# Nanobody swaps against a fungal YceI-like protein

An arginine sits in a loop of this binding site, a positive charge on a surface rich in glutamates and aromatic rings. The target is a lipid/polyisoprenoid-binding YceI-like domain-containing protein from leotiomyceta, and the binder is a nanobody (VHH). All structures and outcomes here are computed by a model, and none is measured.

Target sequence: MLRKFLILLCYSAAGALATKGVFNPPKGTSFLTIDYRVGFPMNVTTLDGEVAAVPIVSGTIKGRFNGHIVQNVSSSLEGELESDRGVFTSFDARYLFENDDGERILATVLGATSYSSKDLHGLGYATLRTTIKGLEWVNTAMFVAEWMGRYGGRGAEIEIFELTTGGRIDCDPIHAAFPPS

Starting nanobody: QVQLVESGGGLVQPGGSLRLSCAASGFDFDKYAMNWVRQPPGKGLEWVSGILYRLNITTYADSVEGRFTIIRDNDKKMVYLQMTSLKTEDTAVYYCAKDKGYFPWLLGDIGYLDSEGQGTQVTVSS

Backbone model:
Amino acid sequence: MLRKFLILLCYSAAGALATKGVFNPPKGTSFLTIDYRVGFPMNVTTLDGEVAAVPIVSGTIKGRFNGHIVQNVSSSLEGELESDRGVFTSFDARYLFENDDGERILATVLGATSYSSKDLHGLGYATLRTTIKGLEWVNTAMFVAEWMGRYGGRGAEIEIFELTTGGRIDCDPIHAAFPPS
Amino acid sequence: QVQLVESGGGLVQPGGSLRLSCAASGFDFDKYAMNWVRQPPGKGLEWVSGILYRLNITTYADSVEGRFTIIRDNDKKMVYLQMTSLKTEDTAVYYCAKDKGYFPWLLGDIGYLDSEGQGTQVTVSS
């Protein structure tokens, strides 16, 4: 009964896709949002080019965790990526999240930011590590981050999504599905 | 030291055109976004336009988009502001500014801009 129901849902999802593949696209479920501000960057010239070290001044976190970014220990490293498609920077961030009870999440984001005449936009892989009761599952979960900012602002908005499988297109079951059930 | 020298201002009628110039020296020009800011009579500074250090990616304040064009010449260490369809509201002292970081995310924030020269006066009146 349950397997027949899953097969039906899988065929519906497969019917929406125009391309041949092995897996349906992964699914993203919102975990939290951050509205944050940055301080003055400090530039570092390296053998591979210029890198900006960007401190976090403040950040408000809402969602499955509510709190703030801890300043002084939270920053990003951002350097130019070579591309003939436009201007891009690497984004390599380490954040410490904290709620009103003093409970903490260590977050990292690794990705890239694209720049246009109107805005900046980025995507990255995120990790979350914590011992907060009820959130232990994040330590083995997969996350992606998406962010957007506008010129003249001193920050951006980030959303972090939990990434899960879309399942196989052929509906063959995945017994060791990530994350485990 | 960073030096930014603006020129090309003047008196023009509404609907007219001007081209402002900025000669830059004293820093690695090719590594920084460059900006124009202006100070209208009796008002504070406002950001006008910016240009990234490569691929000529440009940004504009809403009030000037479609009328102004920012241009850079890295070989000559020059930034220009081509102004067309000028309005009386465009009357101001115009300043060239260097971004404090190479970081495009901060482009257009007055507080993150370095060193302004003497500026160049643009007056738009009938």
């Amino acid at each position: 009964m349950l397997r027949k129901f899953l097969i039906l849902l899988c065929y519906s999802a497969a019917g929406a896709l125009a391309t041949k593949g092995v897996f349906n696209p992964p699914k993203g479920t919102s975990f939290l949002t951050i509205d944050y501000r940055v301080g003055f960057p400090m530039n570092v010239t390296t053998l591979d080019g210029e890198v900006a070290a960007v401190p976090i001044v403040s950040g408000t976190i809402k969602g499955r965790f509510n709190g703030h970014i801890v300043q002084n220990v939270s920053s990003s490293l951002e350097g130019e990526l070579e591309s003939d498609r436009g201007v891009f920077t690497s984004f390599d961030a380490r954040y410490l999240f904290e709620n009103d009870d003093g409970e903490r999440i260590l977050a990292t984001v690794l990705g890239a930011t694209s720049y246009s005449s109107k805005d900046l936009h980025g995507l990255g892989y995120a990790t979350l590590r914590t011992t907060i009761k009820g959130l232990e599952w994040v330590n083995t979960a997969m996350f992606v981050a998406e962010w957007m900012g506008r010129y003249g602002g001193r920050g951006a908005e980030i959303e972090i999504f939990e990434l899960t499988t879309g399942g196989r297109i052929d509906c063959d079951p995945i017994h060791a599905a990530f994350p485990p059930s | 030291q960073v030096q930014l020298v603006e020129s090309g201002g003047g008196l023009v009628q509404p609907g007219g055109s001007l081209r402002l110039s900025c000669a830059a020296s004293g820093f690695d020009f090719d590594k920084y976004a460059m900006n124009w800011v202006r100070q209208p009579p009796g008002k504070g500074l406002e950001w006008v336009s910016g240009i990234l250090y490569r691929l000529n990616i440009t940004t504009y304040a809403d009030s000037v988009e479609g009328r102004f064009t920012i241009i850079r010449d890295n070989d000559k260490k020059m930034v220009y502001l081509q102004m067309t369809s000028l309005k009386t509201e465009d009357t101001a002292v115009y300043y060239c500014a260097k971004d404090k970081g190479y970081f495009p995310w901060l482009l257009g924030d007055i507080g993150y801009l370095d060193s302004e020269g003497q500026g160049t006066q643009v007056t738009v009146s009938s």

Numbering runs sequentially along each chain and follows no antibody scheme. At the start, binder Arg54 forms a salt bridge with target Glu80, and binder Asp109 with target Arg154. The nanobody's long CDR3 loop supplies much of the packing. Each step modifies the current lead, meaning the best design so far.

## Step 1: R54S, I57V, D109L

With R54S, I57V and D109L, predicted binding is weaker. The swaps remove the charges that pair with target Glu80 and Arg154, and shorten the isoleucine lying against target Val87 and Ser116. Lost charge pairing is a plausible cause, but the model cannot place this variant reliably, so its contacts are unknown.

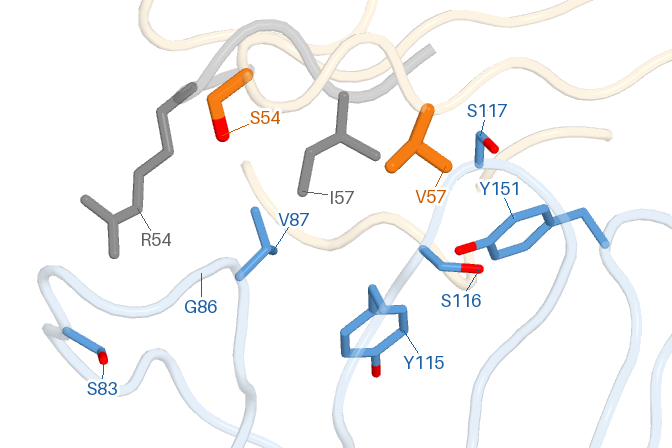
I57V and R54S near target Ser83, Val87 and Ser116, with old side chains gray, new ones orange and target residues blue. Throughout, dashed lines are the polar contacts of just the one model drawn; the discussion ignores those that don't recur across predictions.

## Step 2: I57W, W105F, D109Y

Together, I57W, W105F and D109Y are predicted to impair binding. They add bulk beside target Val87, shrink the ring that meets target Tyr36 and Leu120, and again remove the acid facing target Arg154. No dependable arrangement emerges to separate these effects. The starting design remains the current lead.

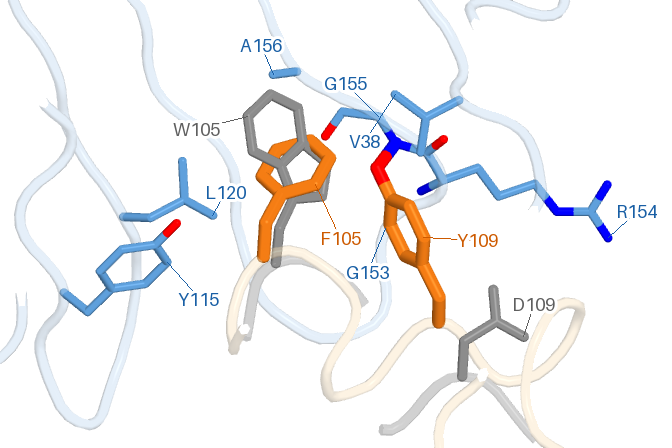
W105F and D109Y with target Tyr115, Leu120 and Arg154.

## Step 3: L55E, G101Y, G111E

The nanobody carrying L55E, G101Y and G111E is predicted to bind more tightly and becomes the current lead. Where the glycines only grazed the target, binder Tyr101 now rests on target Phe40 and Pro41, and binder Glu111 forms a salt bridge with target Arg154. Binder Glu55 gives up the leucine's contact with target Gly86 and Val87. Extra negative charge beside the arginine may help, although no swap is tested alone.

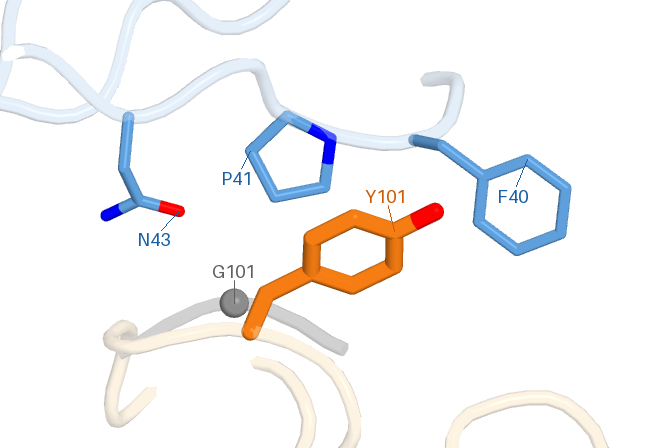
G101Y beside target Phe40, Pro41 and Asn43.

## Step 4: N56I, L107N, D109T

Predicted binding is far weaker after N56I, L107N and D109T. In the current lead, binder Asn56 hardly reaches the target, binder Leu107 lies against target Tyr151, and binder Asp109 pairs with target Arg154. The variant has no reliable placement, possibly because it sacrifices both a hydrophobic contact and a charge pair.

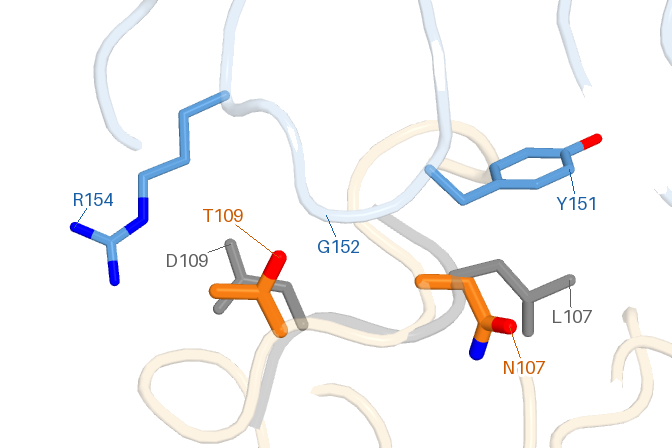
D109T and L107N near target Tyr151, Gly152 and Arg154.

## Step 5: R54Y, P104V

The pair R54Y and P104V is predicted to destabilize the complex. Binder Tyr54 replaces the salt bridge to target Glu80 with a hydrogen bond and packing. Binder Val104 still meets target Tyr115 but loses the proline's contact with target Thr89. Proline's rigid ring may also help shape CDR3, a role valine would fill poorly.

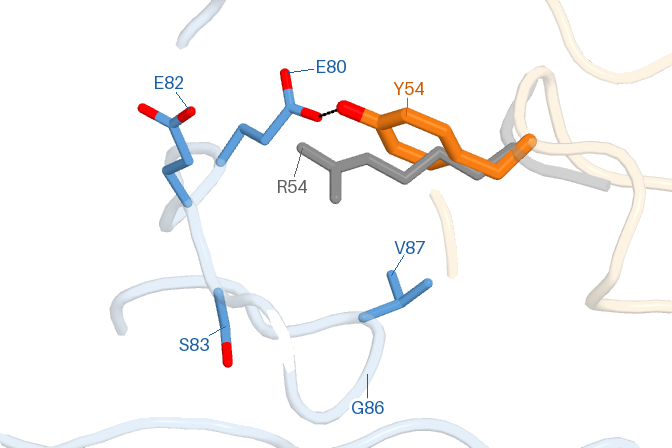
R54Y among target Glu80, Ser83 and Val87.

## Step 6: R54A, F103A

R54A and F103A leave predicted binding about the same, so the current lead stays. Binder Ala54 cannot pair with target Glu80, and binder Ala103 loses the phenyl ring's packing on target Ala52, Val54 and Glu78. Meanwhile, binder Lys31 takes over the salt bridge to target Glu80, and binder Asn56 gains a backbone hydrogen bond to target Ser117. These gains may offset the losses.

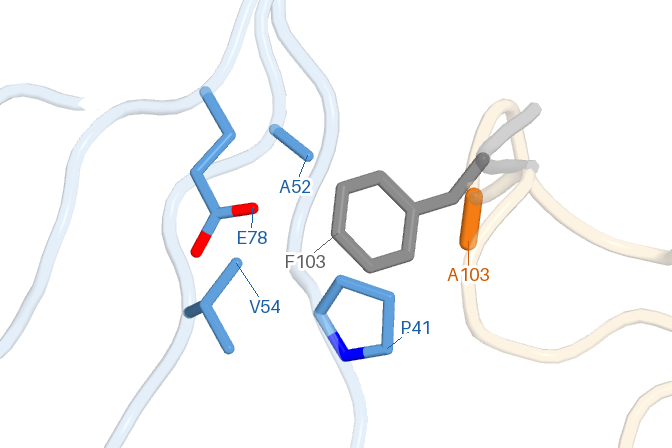
F103A with target Pro41, Ala52, Val54 and Glu78.

## Step 7: R54A, Y101G, F103A

With R54A, Y101G and F103A, predicted binding is far stronger, and all three swaps carry forward. Binder Gly101 gives up the tyrosine's packing on target Phe40 and Pro41, while binder Ala103 settles against that proline. Binder Lys31 again replaces Arg54 as the partner of target Glu80. Binder Ile57 reaches target Tyr115, and binder Thr58 gains a backbone hydrogen bond to target Ser117.

Only Y101G separates this variant from step 6, so glycine makes the difference when both alanines are present. Its small size or flexibility may let the loop seat better.

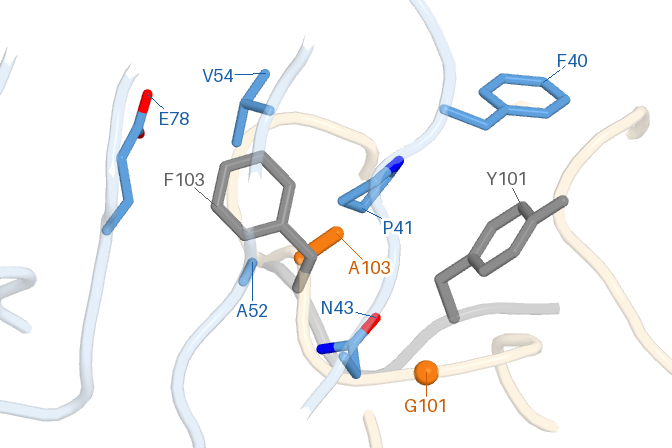
F103A and Y101G near target Phe40, Pro41, Asn43 and Val54.

## Step 8: Y102N, P104F

Y102N with P104F makes the nanobody much less likely to bind, by the model. Binder Asn102 keeps the backbone hydrogen bond to target Asn43 but loses the tyrosine's packing across target Glu50, Gly79, Glu80 and Thr89. Binder Phe104 adds target Val87 to the proline's contacts. The missing ring at 102, the bulk at 104, or both could be responsible.

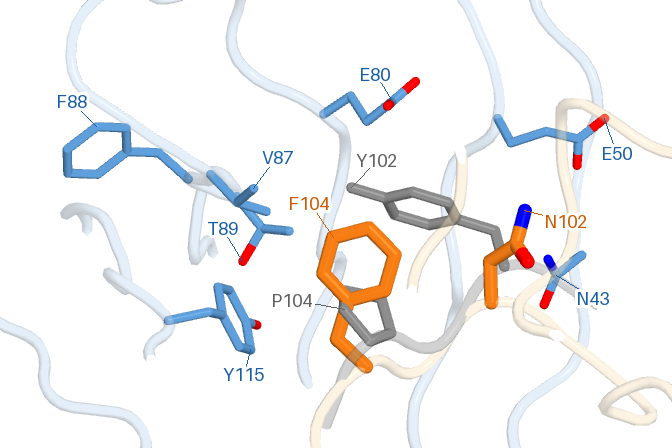
Y102N and P104F with target Asn43, Glu50, Thr89 and Tyr115.

## Step 9: Y102R, P104R

Introducing Y102R and P104R is predicted to impair binding severely. Binder Arg102 forms salt bridges with target Glu50 and Glu80, but no longer covers target Gly79 or Thr89. Binder Arg104 touches target Thr89 and Tyr115, as the proline does, while binder Trp105 shifts off target Pro41 and Ala52. Matching charges apparently cannot make up for the altered fit.

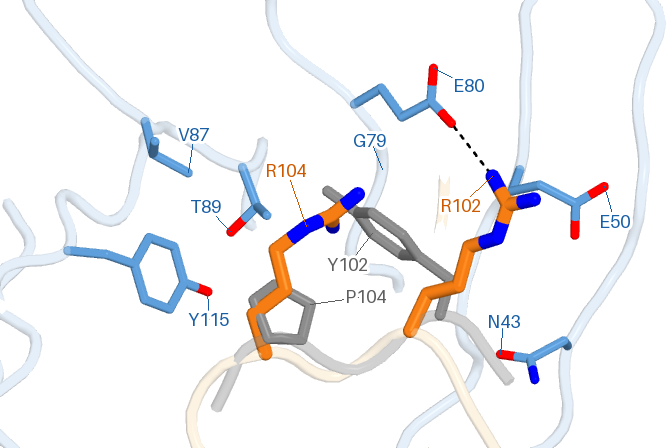
Y102R and P104R near target Glu50, Glu80 and Tyr115.

## Step 10: G101S, Y102N

The G101S and Y102N variant is predicted to bind far more weakly. Both new side chains hydrogen-bond to target Asn43, and binder Ser101 also contacts target Pro41, but the tyrosine's broad packing disappears. Binder Pro104 is intact this time, which strengthens the case for a ring at 102, though losing the glycine may also matter.

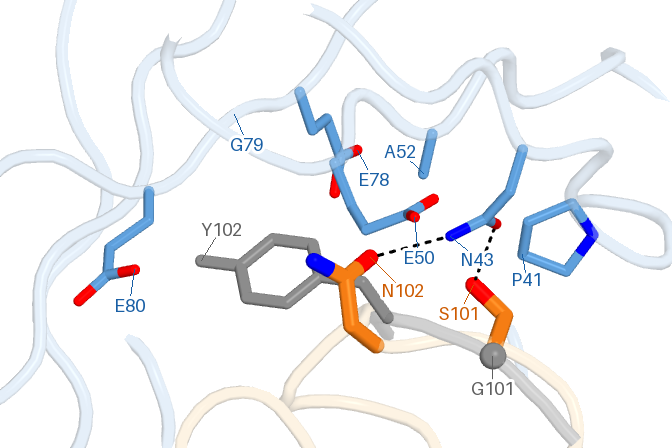
Y102N and G101S beside target Pro41, Asn43 and Glu50.

## Step 11: I57Q, D109Q, Y112M

Combining I57Q, D109Q and Y112M is predicted to destabilize the complex greatly. In the current lead, binder Ile57 sits against target Val87, Tyr115 and Ser116, and binder Asp109 pairs with target Arg154. Binder Tyr112 covers target Phe40 and Pro41 and hydrogen-bonds to target Asn43. The chemistry changes at each of these patches, and the variant's position is too uncertain to show which matters most.

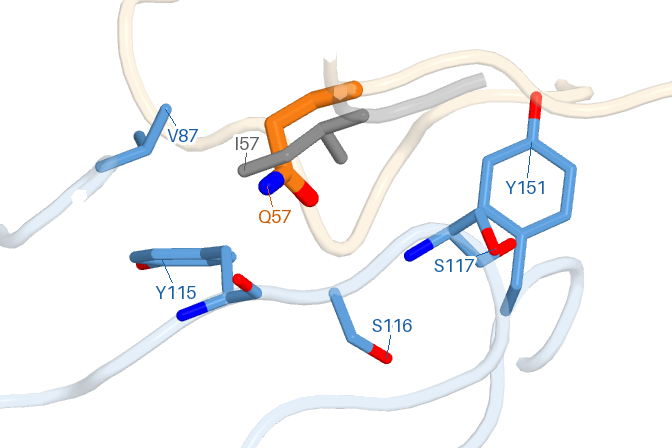
I57Q among target Val87, Tyr115 and Ser116.

## Step 12: T58S, L107F, E111G

After T58S, L107F and E111G, predicted binding is weaker. Binder Ser58 preserves the backbone hydrogen bond to target Ser117, and binder Phe107 still meets target Tyr151. Binder Gly111, however, loses the salt bridge to target Arg154 and the packing on target Phe40, making it the likeliest cause.

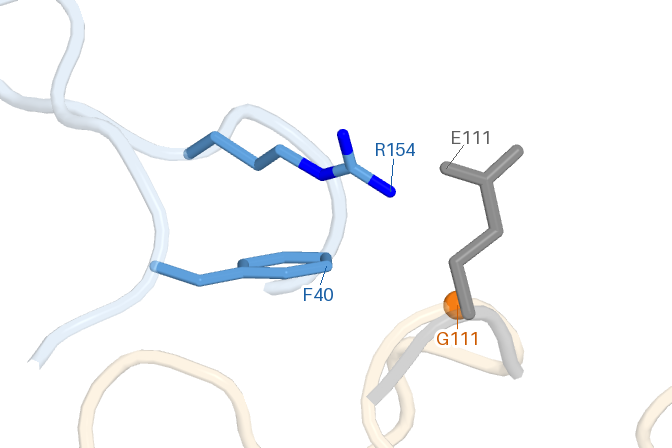
E111G beside target Phe40 and Arg154.

## Step 13: G101I, E111L, Y112W

By the model, a nanobody with G101I, E111L and Y112W is far less likely to bind. The swaps put a branched side chain near target Asn43, remove an acid from target Arg154 and enlarge the ring on target Phe40 and Pro41. Crowding and lost charge are reasonable guesses, but there is no trustworthy structure to check them against.

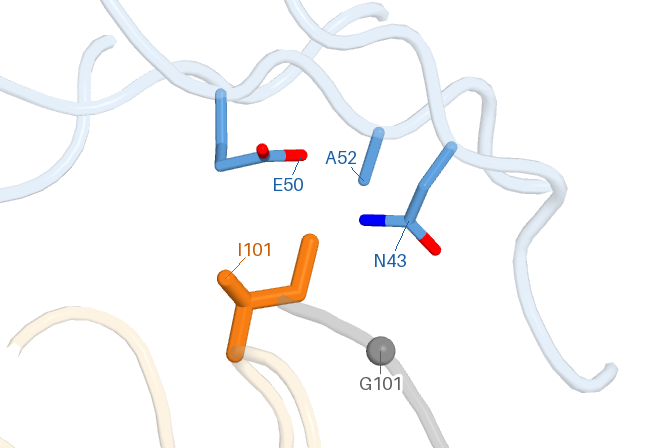
G101I, laid onto the earlier design's pose, with target Asn43, Glu50 and Ala52.

## Step 14: T59H, G101V, W105V

T59H, G101V and W105V are predicted to impair binding sharply. Binder His59 gains a hydrogen bond to the backbone of target Ser117, and binder Val101 contacts target Pro41 and Asn43. Binder Val105 reaches only target Leu120, whereas the tryptophan spans target Pro41, Ala52, Val54, Glu78 and Tyr115. Losing that wide surface, perhaps along with glycine's flexibility, seems to outweigh the gains.

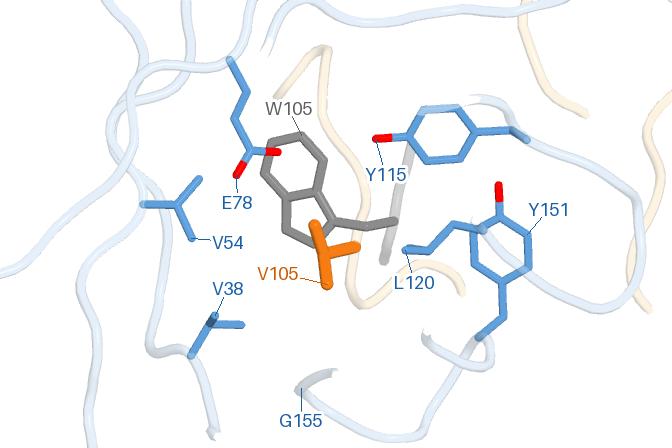
W105V with target Val54, Glu78, Tyr115 and Leu120.

## Step 15: Y102H, P104W

With Y102H and P104W, the nanobody is predicted to bind much more weakly. Binder His102 stays by target Asn43 and leaves the tyrosine's patch around target Glu50 and Gly79. Binder Trp104 extends to target Glu80, which loses its salt bridge with binder Lys31. Histidine may be too small or polar here, and the tryptophan may displace its neighbours.

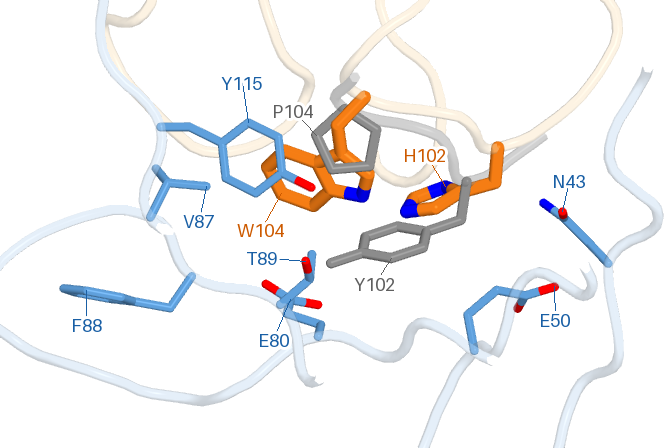
Y102H and P104W near target Asn43, Glu80, Thr89 and Tyr115.

## Step 16: T59I, Y102W

T59I and Y102W are predicted to improve binding, and both are kept. Binder Trp102 retains the tyrosine's contacts and extends to target Ala52 and Glu78. Binder Ile59 holds the threonine's contact with target Tyr151 and adds target Ser117. Each swap broadens existing packing, so either may contribute.

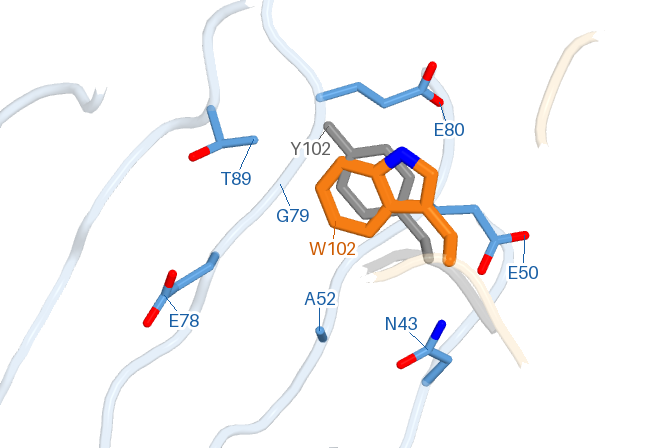
Y102W with target Asn43, Glu50, Ala52, Glu78 and Glu80.

## The resulting design

The step 16 design is the overall best, with a confidently modelled interface and far stronger predicted binding than the start. It carries R54A, L55E, T59I, Y102W, F103A and G111E, with position 101 back at glycine.

Final nanobody: QVQLVESGGGLVQPGGSLRLSCAASGFDFDKYAMNWVRQPPGKGLEWVSGILYAENITIYADSVEGRFTIIRDNDKKMVYLQMTSLKTEDTAVYYCAKDKGWAPWLLGDIEYLDSEGQGTQVTVSS

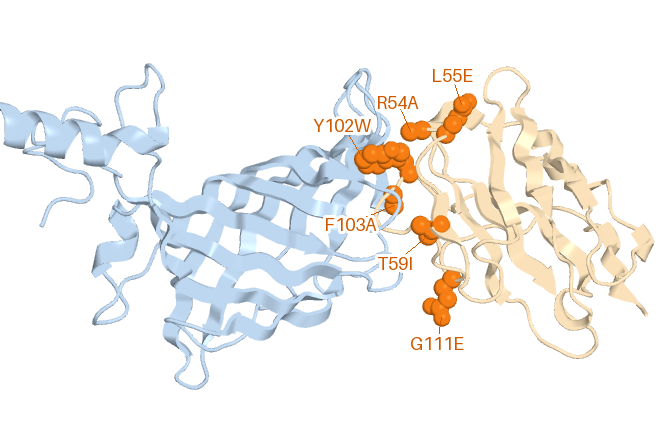
The whole final complex, with the target pale blue, the binder pale orange and side chains that differ from the start as orange spheres.

## What this target wants

The predictions favor large aromatic side chains at binder positions 102 and 105. Tryptophans there cover the target's strands around Ala52 and Glu78, and the backbone at 102 hydrogen-bonds to target Asn43. They also favor acids at binder positions 109 and 111, which pair with target Arg154 and lie against target Phe40.

Hydrophobic contacts surround this core: binder Ile57 on target Val87 and Tyr115, binder Ile59 and Leu107 on target Tyr151, and binder Leu106 and Tyr112 on target Phe40. Binder Asn56 and Thr58 add backbone hydrogen bonds to target Ser117. The preferred binder keeps Pro104 and combines Gly101 with alanines at 54 and 103.

The binder changes to avoid are neutralizing 109 or 111, shrinking 105, replacing Pro104, enlarging 101 alongside those alanines, and putting asparagine, histidine or arginine at 102. Most of this evidence comes from combined swaps, so the individual preferences are inferences. Even over the target's glutamates, the model appears to prefer a broad, well-fitting ring to a positive charge.